Substitutions in a nanobody against a NAC domain-containing protein

The target was a NAC domain-containing protein from Leersia perrieri, possibly a single domain of it. All structures and outcomes here were predicted rather than measured, and real binding may differ.

Target sequence: MSEFVFDRVPPKDTENLIHHADLYGGEPNDLAGMFAPVERCDNGDRFFFTSCKQHNESERKAGDGTWVRLSNMEVKNDEGVKVGETQSFRFKKDGMYTEWLMEEHHCAVQQAVASEEEPVICRMYML

Starting nanobody sequence: QVQLQESGGGLVQPGGSLRLSCAASGTTYLLLQMGWYRQAPGKERELVASIIFLFFKNYAESVEGRFTISRDNVKNTLYLQMNSLKPEDTAMYYCRDFQSDSWGQGTQVTVSS

Here is the predicted structure of the unmutated complex.
Amino acid sequence: MSEFVFDRVPPKDTENLIHHADLYGGEPNDLAGMFAPVERCDNGDRFFFTSCKQHNESERKAGDGTWVRLSNMEVKNDEGVKVGETQSFRFKKDGMYTEWLMEEHHCAVQQAVASEEEPVICRMYML
Amino acid sequence: QVQLQESGGGLVQPGGSLRLSCAASGTTYLLLQMGWYRQAPGKERELVASIIFLFFKNYAESVEGRFTISRDNVKNTLYLQMNSLKPEDTAMYYCRDFQSDSWGQGTQVTVSS
């Protein structure tokens, strides 16, 4: 059997794991139709590199719905130094929570959080 | 212009361990996706492990359970902990940054009794 993902798709498959797209520019159902999930992942993980204008708000609007924040957790390295934050969200539409989840991974260590645009890595998946 | 430099390779007996390091420099942007590849003589280069940021790790079936990829974004260094090494793990190991498609020069791992 071929290794990992490499043999099924030329190196491009591993090159396309992170989608450079605006996660907040569409609802998760629509995004799932446009962007492929990672292979060999039970939850249909999709990774986005996008810009987050404000990280202090508890909501992120997307289409006719909203990502509602569930938690905010510090990320520390093996030496106990804070290297970022992870915020978790669940998508809500028409007054009801959906099965779509999202994690925002904020890496503040190399860039000041005062930057006008904060790059963020988002994981979008379903329960 | 990302510059990647591997270290930590060497000669080890079957069952032994090595830890590879890949130091990244020459960039002002966040390296999002990185991986380790290996190439044995007469074979194609193959992906061994990859990581997205700090968390989402994937492994080739031949190394799962034995190898661990990790990253320290403060030191801007990628690691590969290789345990329970076998002769078939003998190869030149390369670090890659997927965004820039940059590669290191490689570090040799030789597993021989």

Numbering is sequential along each chain, and residues belong to the nanobody unless marked as the target's.

The starting design sat mainly on its CDR1 and CDR2 loops. Leu32, Gln33 and Ile52 gathered around target Leu17 and Ile18, while Phe53, Phe55 and Phe56 lay against the strands bearing target Phe47, Val75, His105 and Ile121. In CDR3, Arg96 formed a salt bridge with target Glu15. Each step began from the best design so far, called the baseline.

Step 1. Changing serine 50 to histidine, isoleucine 52 to tyrosine and phenylalanine 53 to tryptophan produced looser predicted binding than the baseline. Ile52 had nestled against target Leu17, Ile18 and Phe47. The larger CDR2 side chains may have crowded the interface, but the variant could not be placed reliably.

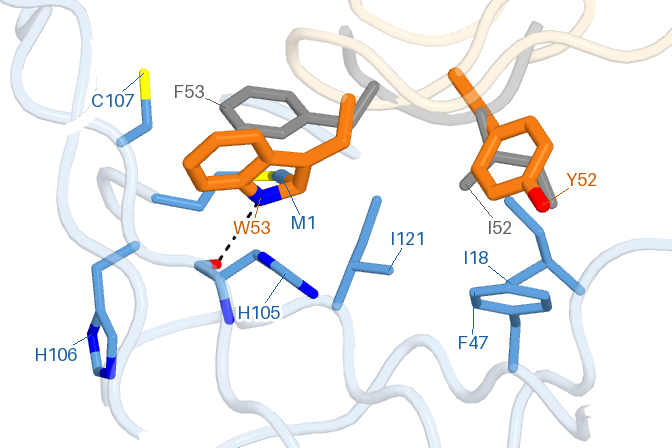
Phenylalanine 53 to tryptophan and isoleucine 52 to tyrosine near target Ile18, Phe47 and His105, with old side chains gray, new ones orange and target residues blue. Throughout, dashed lines are the polar contacts of just the one model drawn; the text goes by what most predictions agree on, which may be fewer bonds.

Step 2. Predicted affinity after changing leucine 30 to isoleucine and phenylalanine 53 to tyrosine turned out about the same. Despite a shifted pose, Ile30 still met target Cys107, and Tyr53 still met target His105, Cys107 and Ile121, as might be expected of similar side chains. Neither was kept.

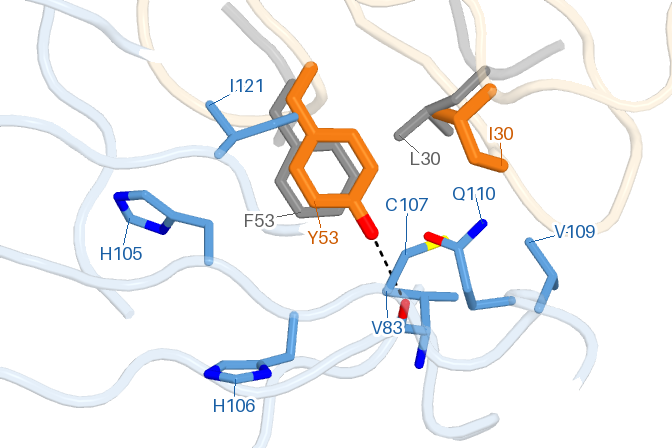
Phenylalanine 53 to tyrosine and leucine 30 to isoleucine near target His105, Cys107 and Ile121.

Step 3. With tyrosine 29 changed to glutamate and asparagine 58 to phenylalanine, the baseline was predicted to be far outperformed. Asn58 had made no lasting contact, whereas Phe58 reached target Phe6, Leu17 and Phe47 in a shifted pose. Covering this hydrophobic patch plausibly helped, although Glu29, without a stable contact, may also have contributed. Both entered the baseline.

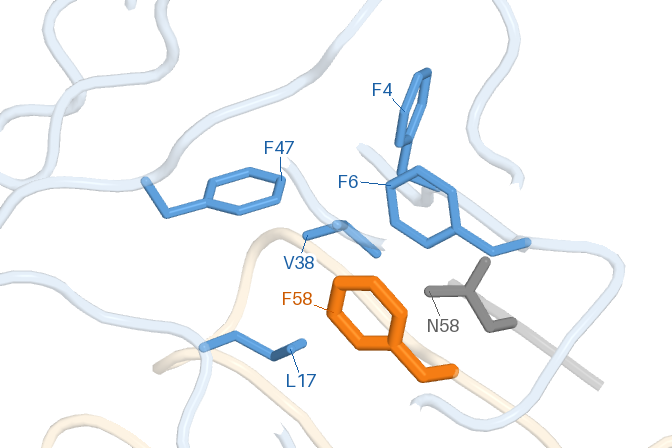
Asparagine 58 to phenylalanine near target Phe6, Leu17 and Phe47.

Step 4. Put simply, changing leucine 31 to proline and leucine 54 to proline made the modelled binder stick far less tightly. Leu54 had touched target Val83, while Leu31 had no regular partner. Proline restricts the backbone and may have distorted a loop, but no dependable pose emerged.

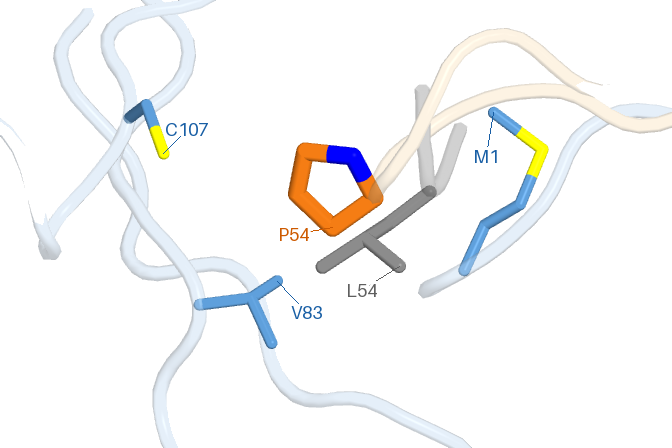
Leucine 54 to proline near target Val83 and Cys107.

Step 5. Changing leucine 30 to isoleucine and leucine 54 to proline produced far looser predicted binding. Pro54 still touched target Val83, and Ile30 reached target Gln110. However, Leu32 lost target Ile121 and Leu47 lost target Glu15, suggesting a cost away from the substituted sites.

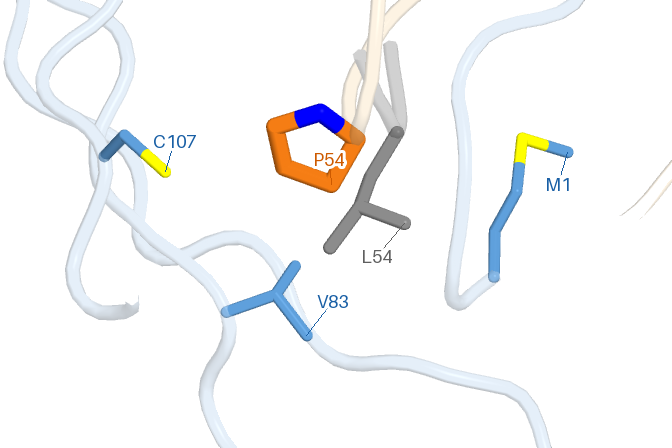
Leucine 54 to proline beside target Met1, Val83 and Cys107.

Step 6. Computed affinity after changing glutamine 33 to tyrosine, leucine 54 to proline and glutamine 99 to leucine turned out higher. Tyr33 kept glutamine's hydrogen bonds to the backbone of target Glu15 and Leu17, and extended its packing to target Asn16 and Ile18. Pro54 met target Val75 and His105, and Leu99 replaced glancing contacts with nonpolar packing against target Phe49. All three entered the baseline, with their separate contributions unresolved.

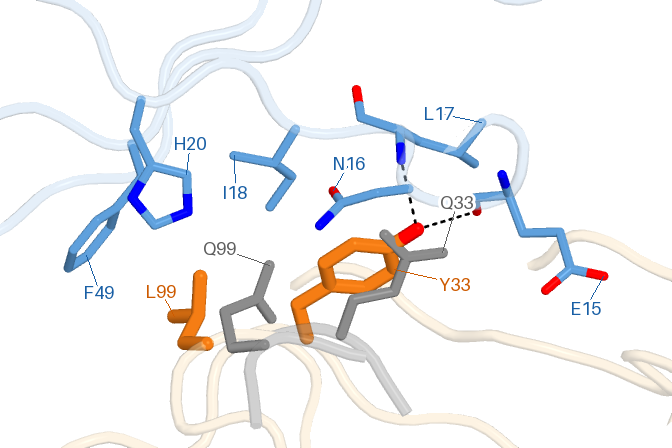
Glutamine 33 to tyrosine and glutamine 99 to leucine near target Glu15, Leu17 and Phe49.

Step 7. With threonine 28 changed to aspartate and proline 54 to valine, the baseline was predicted to be much the better binder. Val54 traded target Val75 and His105 for target Val83, and Asp28 found no partner. The pose shifted and Tyr33 lost its backbone hydrogen bonds, which may have contributed.

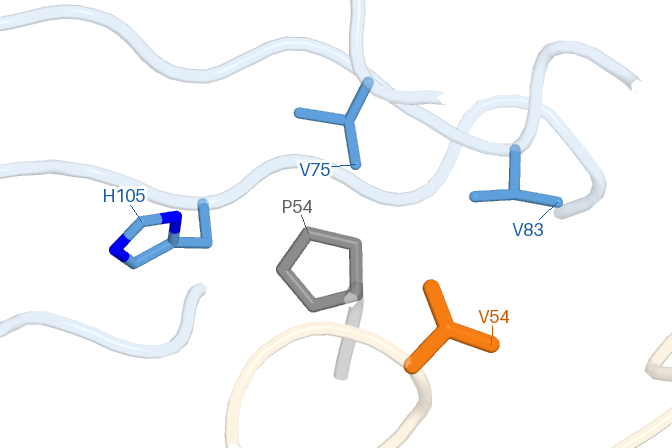
Proline 54 to valine near target Val75, Val83 and His105.

Step 8. Changing tyrosine 59 to aspartate and arginine 96 to asparagine made the modelled binder stick far less tightly. Arg96 had by now paired with target Asp13, a salt bridge that neutral asparagine cannot form, while Tyr59 had no lasting contact. Without a reliable pose, the cause remained open.

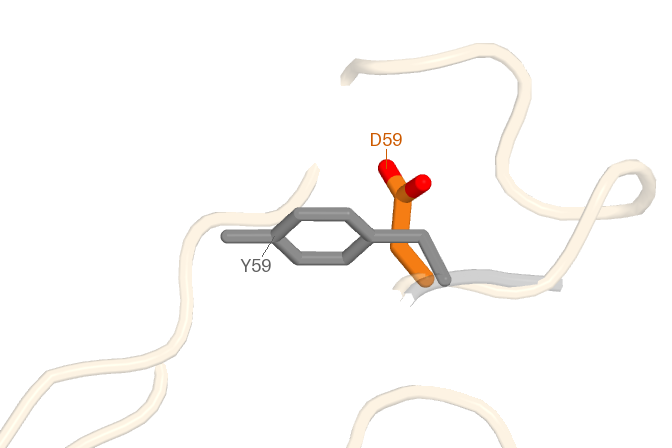
Tyrosine 59 to aspartate, laid onto the earlier pose, with no target residue close enough to draw.

Step 9. Changing leucine 32 to isoleucine, isoleucine 52 to leucine and phenylalanine 56 to arginine produced far looser predicted binding. Phe56 had rested against target Phe47, His105 and Arg123, so arginine there risked charge repulsion. Altered branching at 32 and 52 might also have spoiled the fit, but the pose was uncertain.

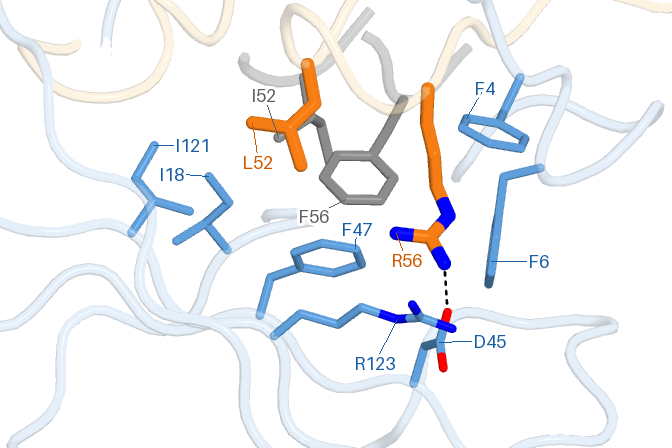
Phenylalanine 56 to arginine and isoleucine 52 to leucine near target Ile18, Phe47 and Arg123.

Step 10. Predicted affinity after changing threonine 28 to aspartate, proline 54 to valine and phenylalanine 56 to isoleucine turned out far lower. Asp28 and Val54 only grazed the target, and the smaller Ile56 kept target Phe47 but lost target His105 and Arg123. Tyr33 again lost its hydrogen bonds, and new contacts from Ile52 and Phe55 apparently did not compensate.

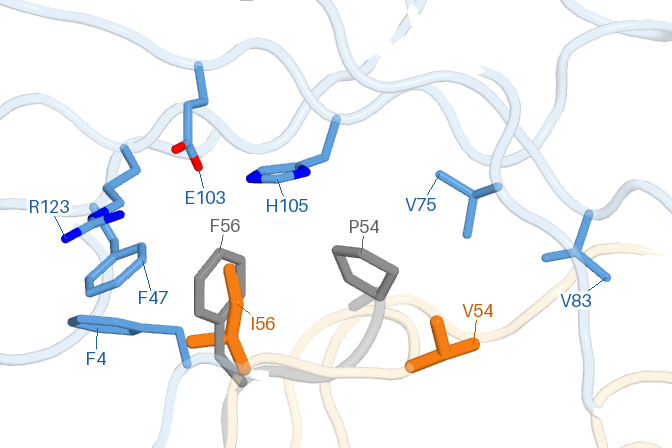
Phenylalanine 56 to isoleucine and proline 54 to valine near target Phe47, Val75 and His105.

Step 11. With tyrosine 33 changed to phenylalanine, phenylalanine 55 to tyrosine and leucine 99 to phenylalanine, the baseline remained the better predicted binder. Lacking a hydroxyl, Phe33 lost the hydrogen bonds to the target backbone, and Tyr55 left target Val75. These losses may have outweighed Phe99's broader packing against target Ile18, His20, Phe49 and Ile121.

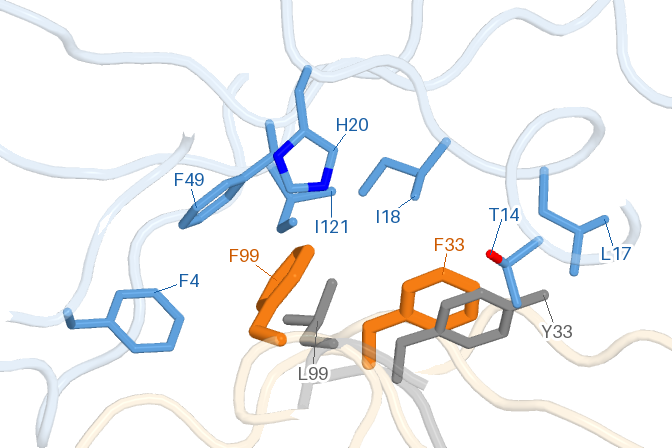
Tyrosine 33 to phenylalanine and leucine 99 to phenylalanine near target Leu17, Ile18 and Phe49.

Step 12. Put simply, changing serine 50 to tryptophan, phenylalanine 53 to aspartate and proline 54 to glutamate made the modelled binder stick far less tightly. In a different pose, Trp50 met target Leu17 and Asp53 hydrogen-bonded to target Thr86 and His105. Position 53 lost target Val83 and Cys107, however, and Glu54 had no stable contact, suggesting that charges suited this largely nonpolar patch poorly.

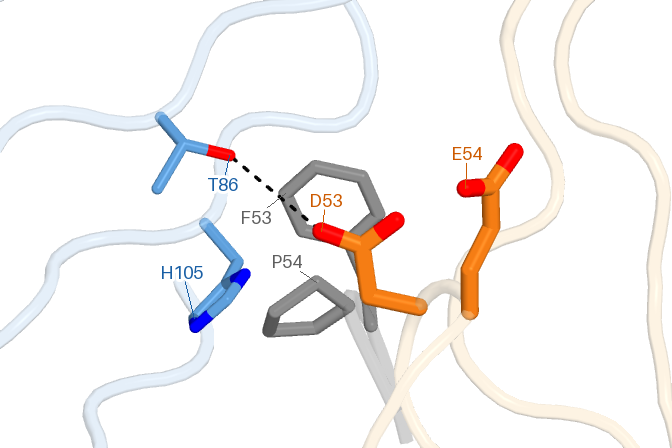
Phenylalanine 53 to aspartate and proline 54 to glutamate near target Thr86 and His105, with the old binder laid onto the new pose.

Step 13. Changing leucine 30 to tyrosine, leucine 32 to isoleucine and phenylalanine 53 to leucine produced far looser computed binding. The original side chains had converged on target Cys107. Reshaping them together may have broken that cluster, though no trustworthy pose was available to show it.

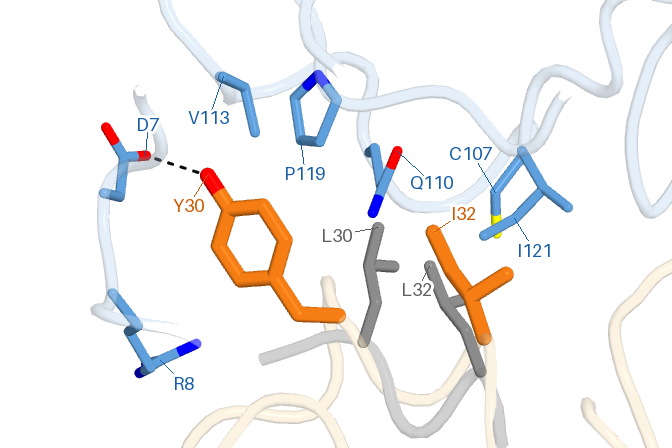
Leucine 30 to tyrosine and leucine 32 to isoleucine near target Cys107 and Ile121.

Step 14. Predicted affinity after changing tyrosine 33 to isoleucine and arginine 96 to tyrosine turned out roughly unchanged. Tyr33's hydrogen bonds and the salt bridge to target Asp13 disappeared. In the shifted pose, Ile33 met target Ile18 and Ile121, Phe98 reached target Leu17, and Tyr59 made a backbone hydrogen bond with target Arg40, perhaps compensating. The baseline was retained.

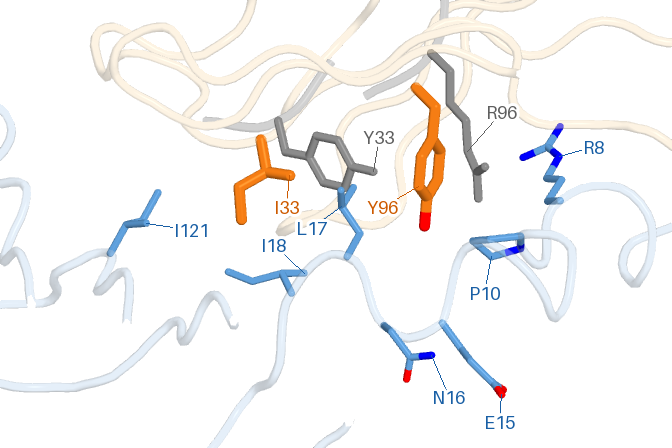
Tyrosine 33 to isoleucine and arginine 96 to tyrosine near target Glu15, Ile18 and Ile121.

Step 15. With threonine 28 changed to aspartate, glutamate 29 to tyrosine and proline 54 to valine, the baseline was predicted to bind far better. Asp28 and Tyr29 merely brushed target Gln111, Val54 skimmed target Val75, and Tyr33 lost its hydrogen bond to target Glu15. Proline may have held CDR2 in a useful shape, but Val54 was never tried without Asp28.

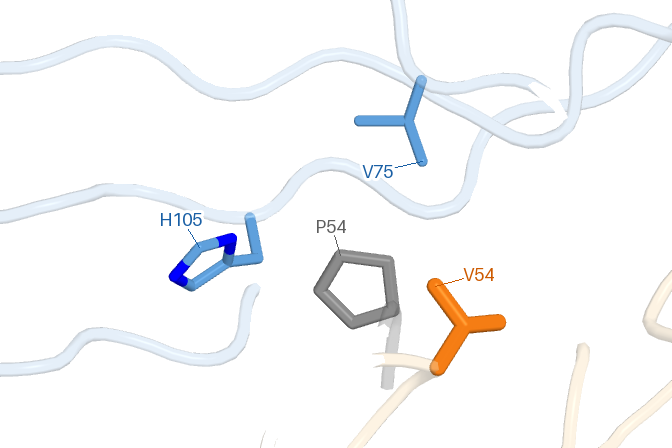
Proline 54 to valine near target Val75 and His105.

Step 16. Changing isoleucine 52 to histidine, phenylalanine 55 to tryptophan and phenylalanine 56 to serine made the modelled binder stick far less tightly. Ile52 and Phe56 had covered target Phe47, and Phe55 had touched target Val75. Polar replacements at 52 and 56 probably suited that surface poorly, although the variant's placement was unresolved.

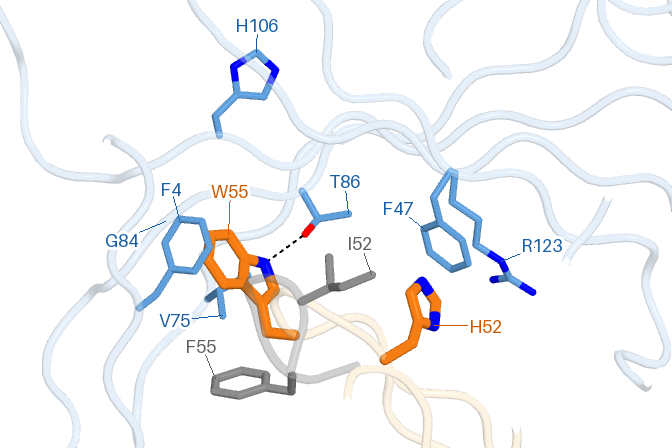
Phenylalanine 55 to tryptophan and isoleucine 52 to histidine near target Phe47 and Val75.

Step 17. Changing leucine 30 to isoleucine, tyrosine 33 to tryptophan and phenylalanine 56 to tyrosine produced far looser predicted binding. Ile30 broadened its packing, and Tyr56 added hydrogen bonds to target Glu103 and His105. But the pose shifted, Trp33 lacked tyrosine's bonds to the target backbone, and Leu32 lost target Cys107, possibly cancelling those gains.

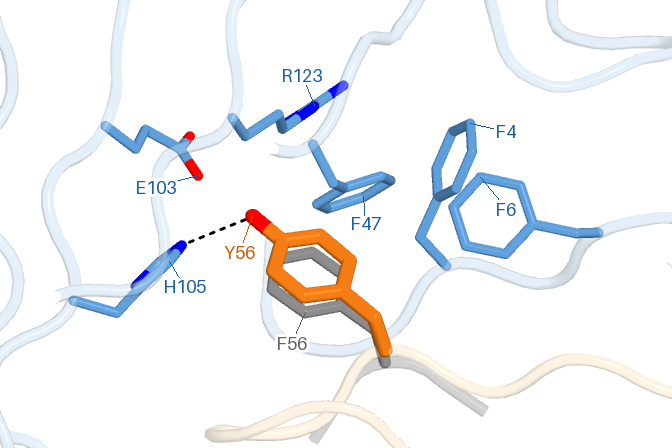
Phenylalanine 56 to tyrosine near target Phe47, Glu103 and His105.

Step 18. Computed affinity after changing glutamate 29 to lysine, phenylalanine 56 to tyrosine and aspartate 101 to asparagine turned out lower. Tyr56 kept the ring's packing and again bonded to target Glu103 and His105, while Lys29 and Asn101 made only faint contact. The contacts did not explain the decline.

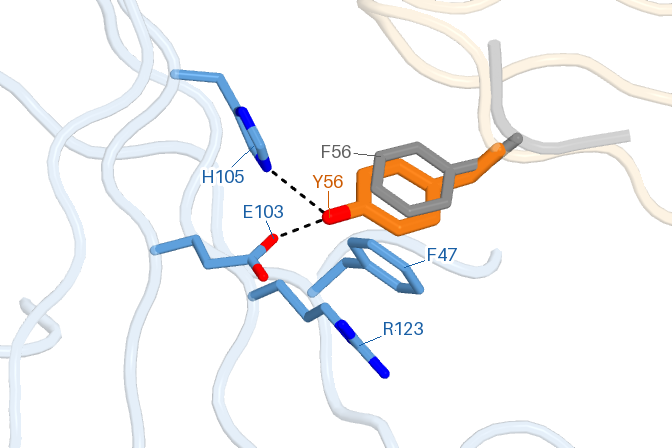
Phenylalanine 56 to tyrosine beside target Glu103, His105 and Arg123.

The best design came from step 6 and was predicted to bind far better than the start, with moderate confidence in its interface. It carried tyrosine 29 to glutamate, glutamine 33 to tyrosine, leucine 54 to proline, asparagine 58 to phenylalanine and glutamine 99 to leucine.

Final sequence: QVQLQESGGGLVQPGGSLRLSCAASGTTELLLYMGWYRQAPGKERELVASIIFPFFKFYAESVEGRFTISRDNVKNTLYLQMNSLKPEDTAMYYCRDFLSDSWGQGTQVTVSS

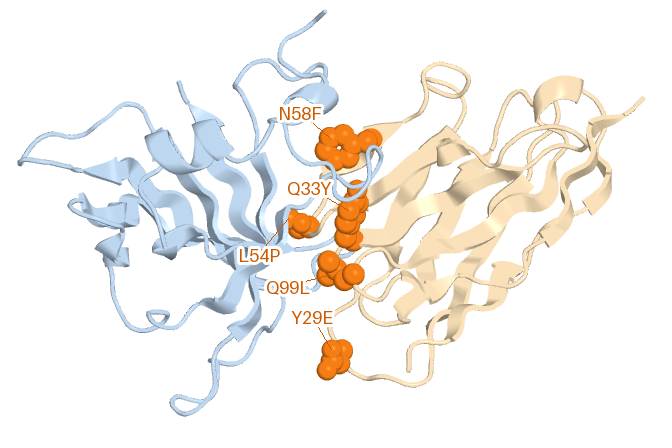
The final complex, with the target pale blue, the binder pale orange and the side chains that differ from the start as orange spheres.

The predictions favored a broad hydrophobic face centred on CDR2. Ile52 and the rings of Phe56 and Phe58 surrounded target Phe47, while Phe53, Pro54 and Phe55 covered the patch around target Val75, Val83 and His105. Leucines at 30, 32 and 99 extended this face over target Phe49, Cys107 and Ile121. Pro54 appeared in an improvement only alongside Tyr33 and Leu99.

At the target loop from Asp13 to Ile18, the predictions favored tyrosine at 33, which combined packing with hydrogen bonds to the backbone, and arginine at 96 for a salt bridge. Isoleucine at 33 with tyrosine at 96 was a comparable alternative. The predictions argued against combinations that put charged or small polar side chains on the CDR2 face, replaced Leu32, Ile52 or Phe56, put phenylalanine or tryptophan at 33, or paired Asp28 with Val54. Because substitutions always came in groups, these preferences applied most firmly to the combinations tried.